The target is a bacterial CBS domain-containing protein.

Target sequence: MTIQSIAIKDYMSASLVMFTPEMEIMKAIQVLVKNCISAAPVINERGDLVGLLSEKECMKVAINAGYHEQHGGQVLDYMTAEVITVEADNTIIDMAKLFLKIGPRHYPVMEDNRLVGQMSRRDVLRALVDINKR

Starting minibinder: DELEALERAAREAEERGEPVQAVLYLAQVAEYVIGGGLEYAKDPEEAVRLIERMLAILGDRDPELARAYRIQLNMWREEVARRRQ

All structures and binding effects described here were computed by a prediction model, not measured at the bench.

## Step 1: Glu64Asp + Arg67Lys

In the binder's fourth helix, Glu64 touched target Met23 and Glu24, while Arg67 bonded to target Thr20, Glu22 and Glu45. With Asp and Lys there, the modelled interface improved, and this design became the parent. Asp64 reached target Lys27, and Lys67 kept both salt bridges. Smaller side chains of the same charge may have fitted better.

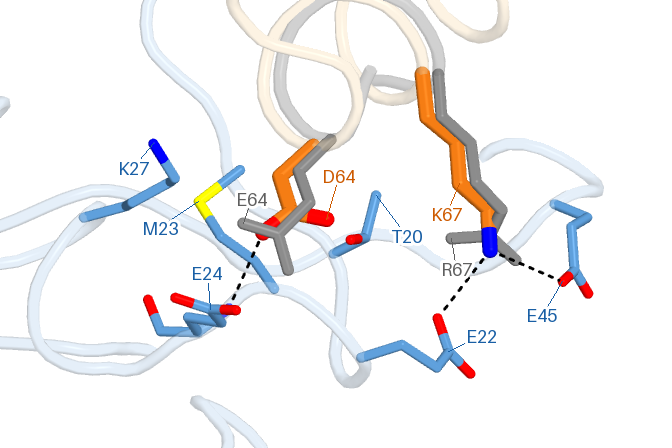
Glu64Asp + Arg67Lys near target Glu22, Lys27 and Glu45, with old side chains gray, new ones orange and target residues blue. In every panel, a dashed line is a polar contact in that particular model; the text follows the consensus of the predictions, so the two can differ.

## Step 2: Ala27Glu + Asp62Ser

Ala27, in the binder's second helix, rested against target Leu16, and loop residue Asp62 paired with target Lys27. Predicted affinity was far lower. No reliable pose emerged, possibly because a charge met a hydrophobic patch while a salt bridge was removed.

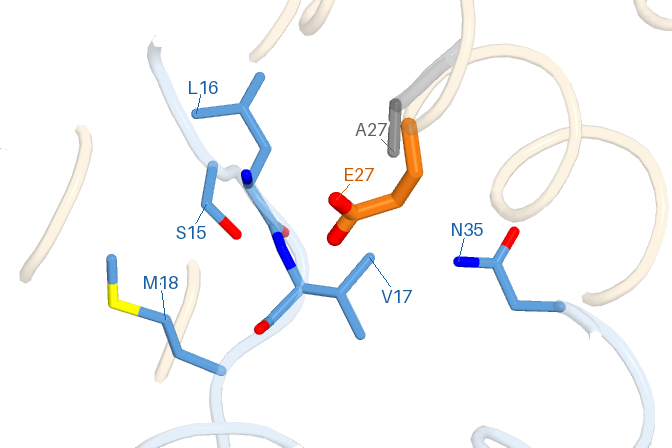
Ala27Glu overlaid on the parent's pose, near target Leu16 and Val17.

## Step 3: Gln21Tyr + Met75Gly

Binder Gln21 grazed target Lys34, and Met75 brushed target Gly47 and Leu115. The edits were predicted to weaken binding greatly, leaving the binder's placement uncertain. Such light contacts hardly explain this, but glycine may have destabilized the fourth helix.

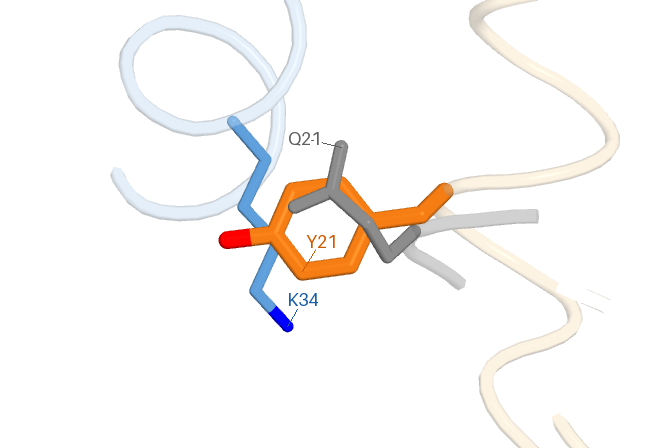
Gln21Tyr beside target Lys34.

## Step 4: Ala30Ile + Gln72Ile

Binder Ala30 and Gln72 both met target Leu16, with Gln72 also reaching target Met18. The modelled interface deteriorated sharply, and no dependable pose remained. Two branched isoleucines may have crowded the space around Leu16.

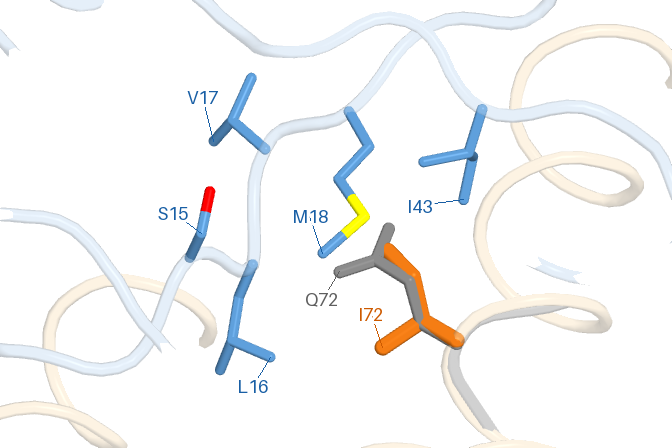
Gln72Ile near target Leu16, Met18 and Ile43.

## Step 5: Glu31Lys + Leu38Lys

Binder Glu31 skimmed target Ala14 and Gln118, while loop residue Leu38 held target Val116 through packing and a backbone hydrogen bond. Predicted affinity fell steeply. The binder shifted, Lys31 settled against Ala14, and Lys38 only brushed target Asp10. The loop lost its backbone bonds to Val116 and Ala14, suggesting that it had been an anchor.

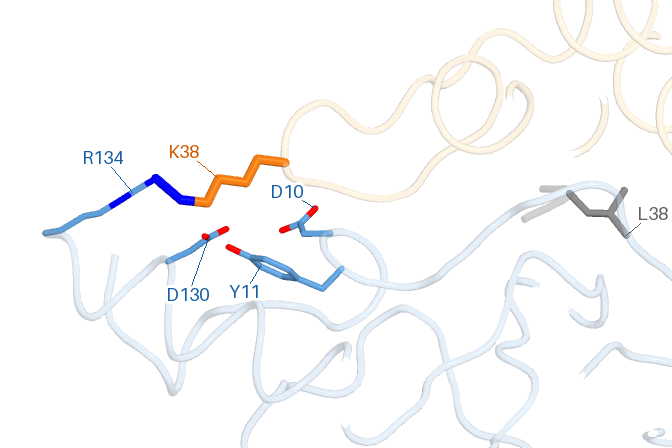
Leu38Lys near target Asp10 and Tyr11, with the parent overlaid on the new pose.

## Step 6: Glu18Asp + Glu39Arg

Both positions lay in binder loops. Glu18 had no steady partner, while Glu39 paired with target Arg114 but sat near the like-charged target Glu111. The pair was predicted to strengthen binding and was carried forward. Asp18 formed a salt bridge with target Lys34, and Arg39 with target Glu111 and Asp112. These gains probably outweighed the new repulsion from Arg114.

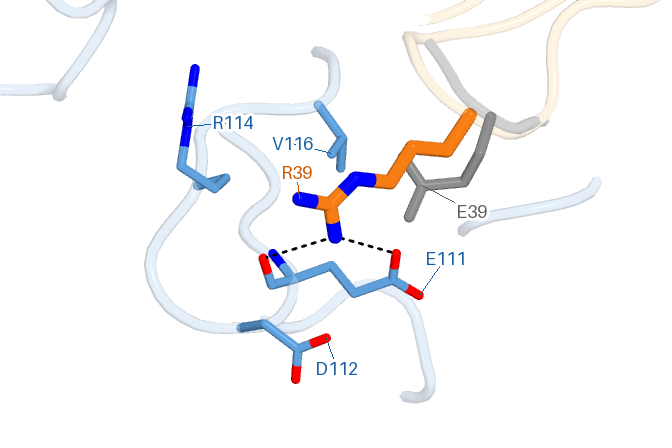
Glu39Arg among target Glu111, Asp112, Arg114 and Val116.

## Step 7: Asp64Ser + Lys67Arg

Binder Asp64 touched target Met23 and the Glu24 backbone, and Lys67 bridged target Glu22 and Glu45. Predicted affinity was about the same, so the parent stayed. Ser64 still met Met23 and hydrogen-bonded to Glu24, while Arg67 kept the Glu45 bridge, apparently an even trade.

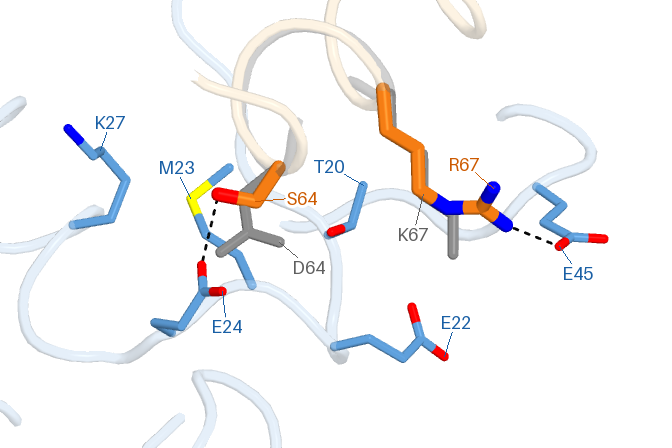
Asp64Ser + Lys67Arg near target Met23, Glu24 and Glu45.

## Step 8: Val29Ile + Tyr69Phe

Binder Val29 had no lasting target contact, whereas Tyr69 lay against target Leu16 and bonded to its backbone. The modelled interface improved, giving a new parent. Ile29 remained off the interface and Phe69 only grazed Leu16, but binder Leu50 now met Leu16, and Gln21 bonded to target Asn35. The edited residues' own contacts did not explain the gain; the helices may have repacked.

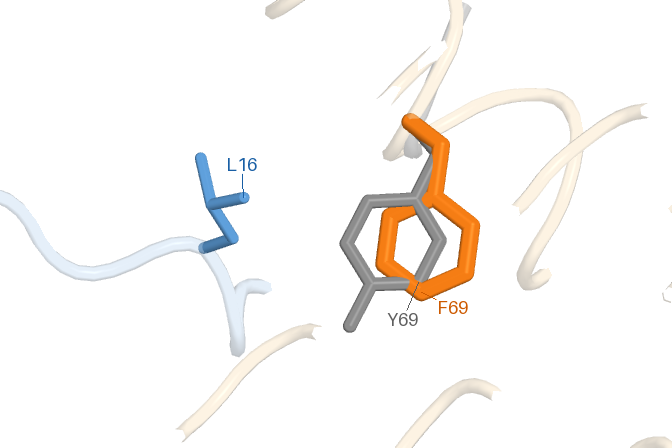
Tyr69Phe beside target Leu16.

## Step 9: Leu50Val + Leu65Asp

Leu50, in the binder's third helix, pressed against target Leu16, and Leu65 brushed target Met23. Predicted binding weakened greatly. Val50 scarcely reached Leu16, binder Ala27 lost its packing there, and Asp65 grazed target Met23 and Val31. A shortened hydrophobic side chain and a charge among nonpolar neighbors could both have hurt.

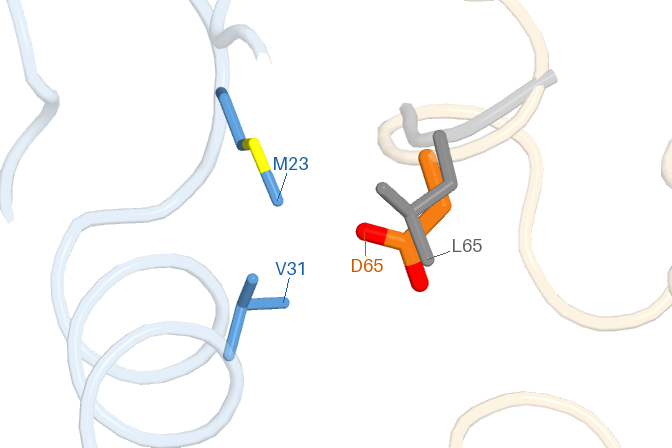
Leu65Asp near target Met23 and Val31.

## Step 10: Lys67Glu + Met75Val

Binder Lys67 paired with target Glu22 and Glu45, while Met75 skimmed target Gly47, Arg114 and Leu115. Predicted affinity hardly moved, and the parent was retained. Glu67 only brushed target Thr20, and Val75 stayed peripheral. The lost salt bridges seemed to matter little, perhaps because water screened them.

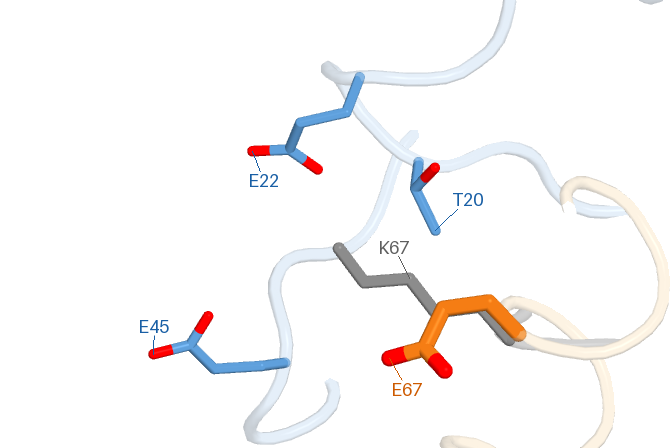
Lys67Glu near target Thr20, Glu22 and Glu45.

## Step 11: Leu38Val + Trp76Phe

Binder Leu38 gripped target Val116, and Trp76 lightly touched target Ala14 and Leu16. The modelled interface deteriorated markedly. Val38 and Phe76 made only glancing contacts, the Val116 backbone bond passed to binder Gly37, and binder Gly36 lost its bond to Ala14. Hydrophobicity alone was apparently insufficient when both side chains shrank.

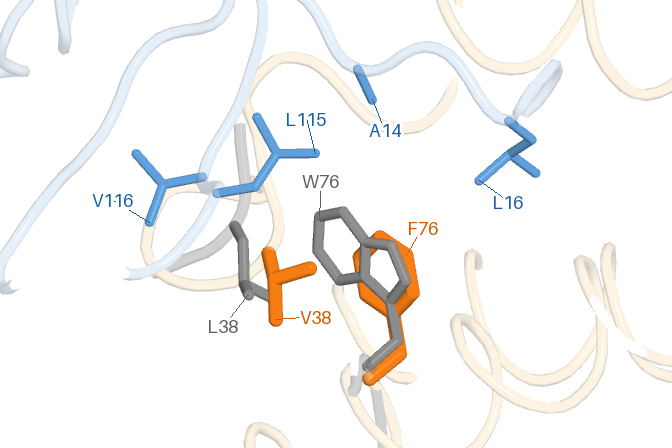
Leu38Val + Trp76Phe near target Ala14, Leu16 and Val116.

## Step 12: Gly36Asn + Tyr40Glu

In the binder's loop, Gly36 bonded to the backbone of target Ala14, and Tyr40 lay across target Lys9, Met12 and Glu111. Predicted affinity dropped far below the parent's. Asn36 bonded to target Asp10 instead, Glu40 lost tyrosine's hydrogen bond to Glu111, and binder Arg39 lost its salt bridge there. Charge repulsion and a less flexible loop were plausible causes.

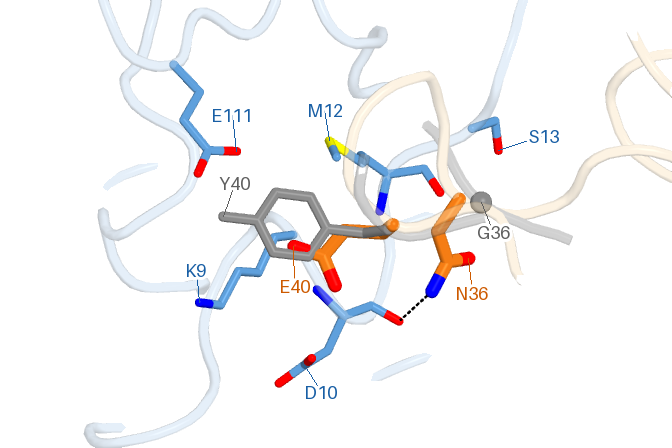
Gly36Asn + Tyr40Glu near target Lys9, Asp10, Met12 and Glu111.

## Step 13: Gln21Tyr + Met75Asp

Binder Gln21 hydrogen-bonded to target Asn35, and Met75 sat loosely by target Arg114. This combination was predicted to weaken binding. Tyr21 engaged target Gln30, Lys34 and Asn35, and Asp75 paired with Arg114. However, binder Ala27 and Gln28 let go of target Leu16 and Asn35, respectively, which probably cost more than was gained.

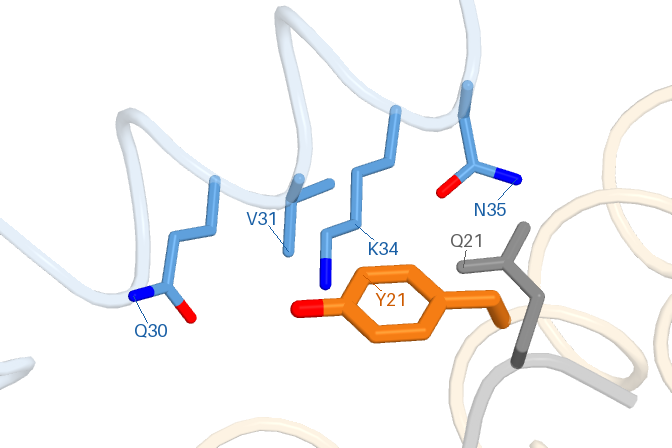
Gln21Tyr near target Gln30, Lys34 and Asn35.

## Step 14: Ala27Leu + Lys67His

Binder Ala27 sat against target Leu16, and Lys67 spanned target Thr20, Glu22 and Glu45. The modelled interface deteriorated severely. Leu27 also reached target Val17, His67 traded salt bridges for a hydrogen bond, and contacts with target Val31, Asn35 and Arg122 were lost. Since position 67 had tolerated charge reversal, bulk at 27 was the likelier cause.

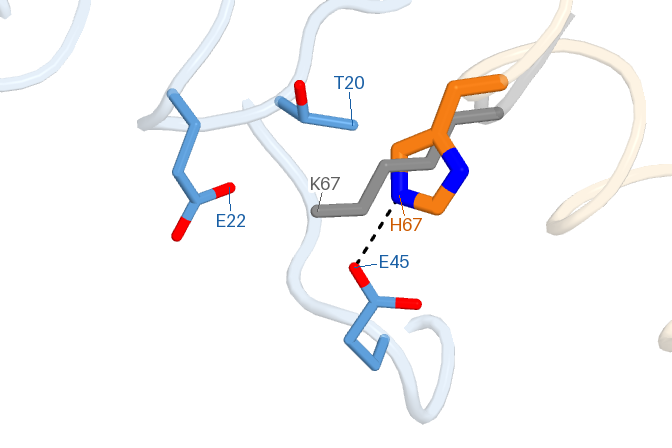
Lys67His near target Thr20, Glu22 and Glu45.

## Step 15: Asp64Gln + Lys67Arg

Binder Asp64 touched target Met23 and paired with target Lys27, while Lys67 bridged target Glu22 and Glu45. Predicted binding was essentially unchanged, and neither edit was kept. Gln64 replaced its salt bridge with packing and a bond to the target's Glu24 backbone. Arg67 preserved both bridges, again suggesting that several polar residues could serve here.

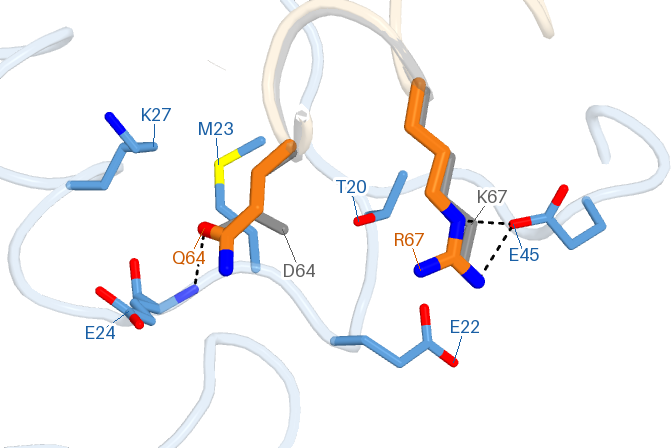
Asp64Gln + Lys67Arg near target Glu22, Glu24, Lys27 and Glu45.

## Step 16: Gln21Thr + Gln28Tyr

Both glutamines, on the binder's second helix, hydrogen-bonded to target Asn35. Replacing them left predicted affinity far lower, with no trustworthy pose. Threonine may have been too short, and tyrosine too bulky, to reproduce those bonds.

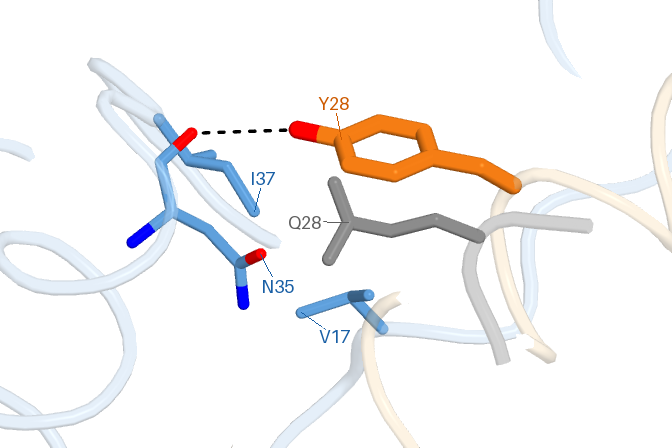
Gln28Tyr near target Val17, Asn35 and Ile37.

## Step 17: Asp64Leu + Glu78Met

Binder Asp64 contacted target Met23 and Lys27, and Glu78 grazed target Arg114. The edits were predicted to weaken binding drastically, and the binder could not be placed reliably. Swapping two acids for hydrophobic residues may have removed useful attraction to the target's basic side chains.

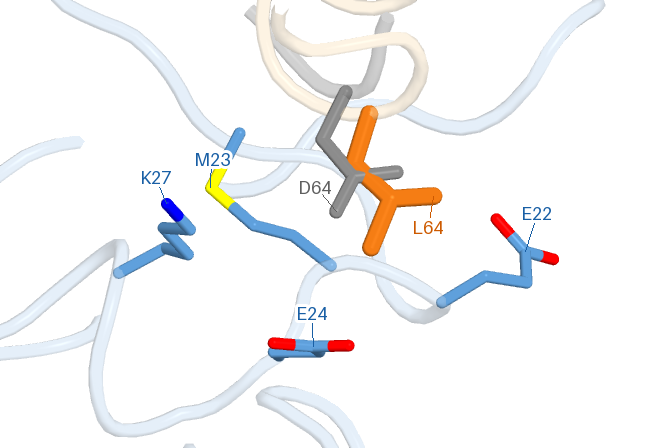
Asp64Leu near target Met23, Glu24 and Lys27.

## The final design

The best design came from step 8 and carried Glu18Asp + Val29Ile + Glu39Arg + Glu64Asp + Arg67Lys + Tyr69Phe. Its interface was modelled with confidence, and its predicted affinity was far higher than the starting design's.

Final sequence: DELEALERAAREAEERGDPVQAVLYLAQIAEYVIGGGLRYAKDPEEAVRLIERMLAILGDRDPDLAKAFRIQLNMWREEVARRRQ

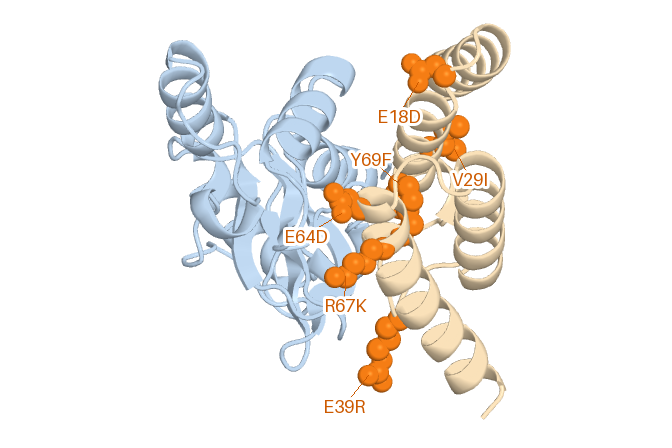
The final complex, with the target pale blue, the binder pale orange and changed side chains as orange spheres.

## What the target wants

The predictions favored a snug hydrophobic pocket around target Leu16, built from small binder residues Ala27 and Ala30 and larger Leu50, Ile51 and Met54, with Gln72 bonding to the target backbone. They also favored a binder loop with Gly36 and Leu38 backbone-bonded to target Ala14 and Val116, and basic Arg39 and aromatic Tyr40 facing target Glu111. Binder Gln21 and Gln28 suited target Asn35, while acidic Asp18 complemented target Lys34.

Binder positions 64 and 67 accepted several polar side chains. Because edits came in pairs, individual effects remain inferred, but the predictions argued against bulk or charge in the pocket, shortening or charging Leu38, placing acids beside target Glu111, and winning peripheral contacts at the expense of central ones.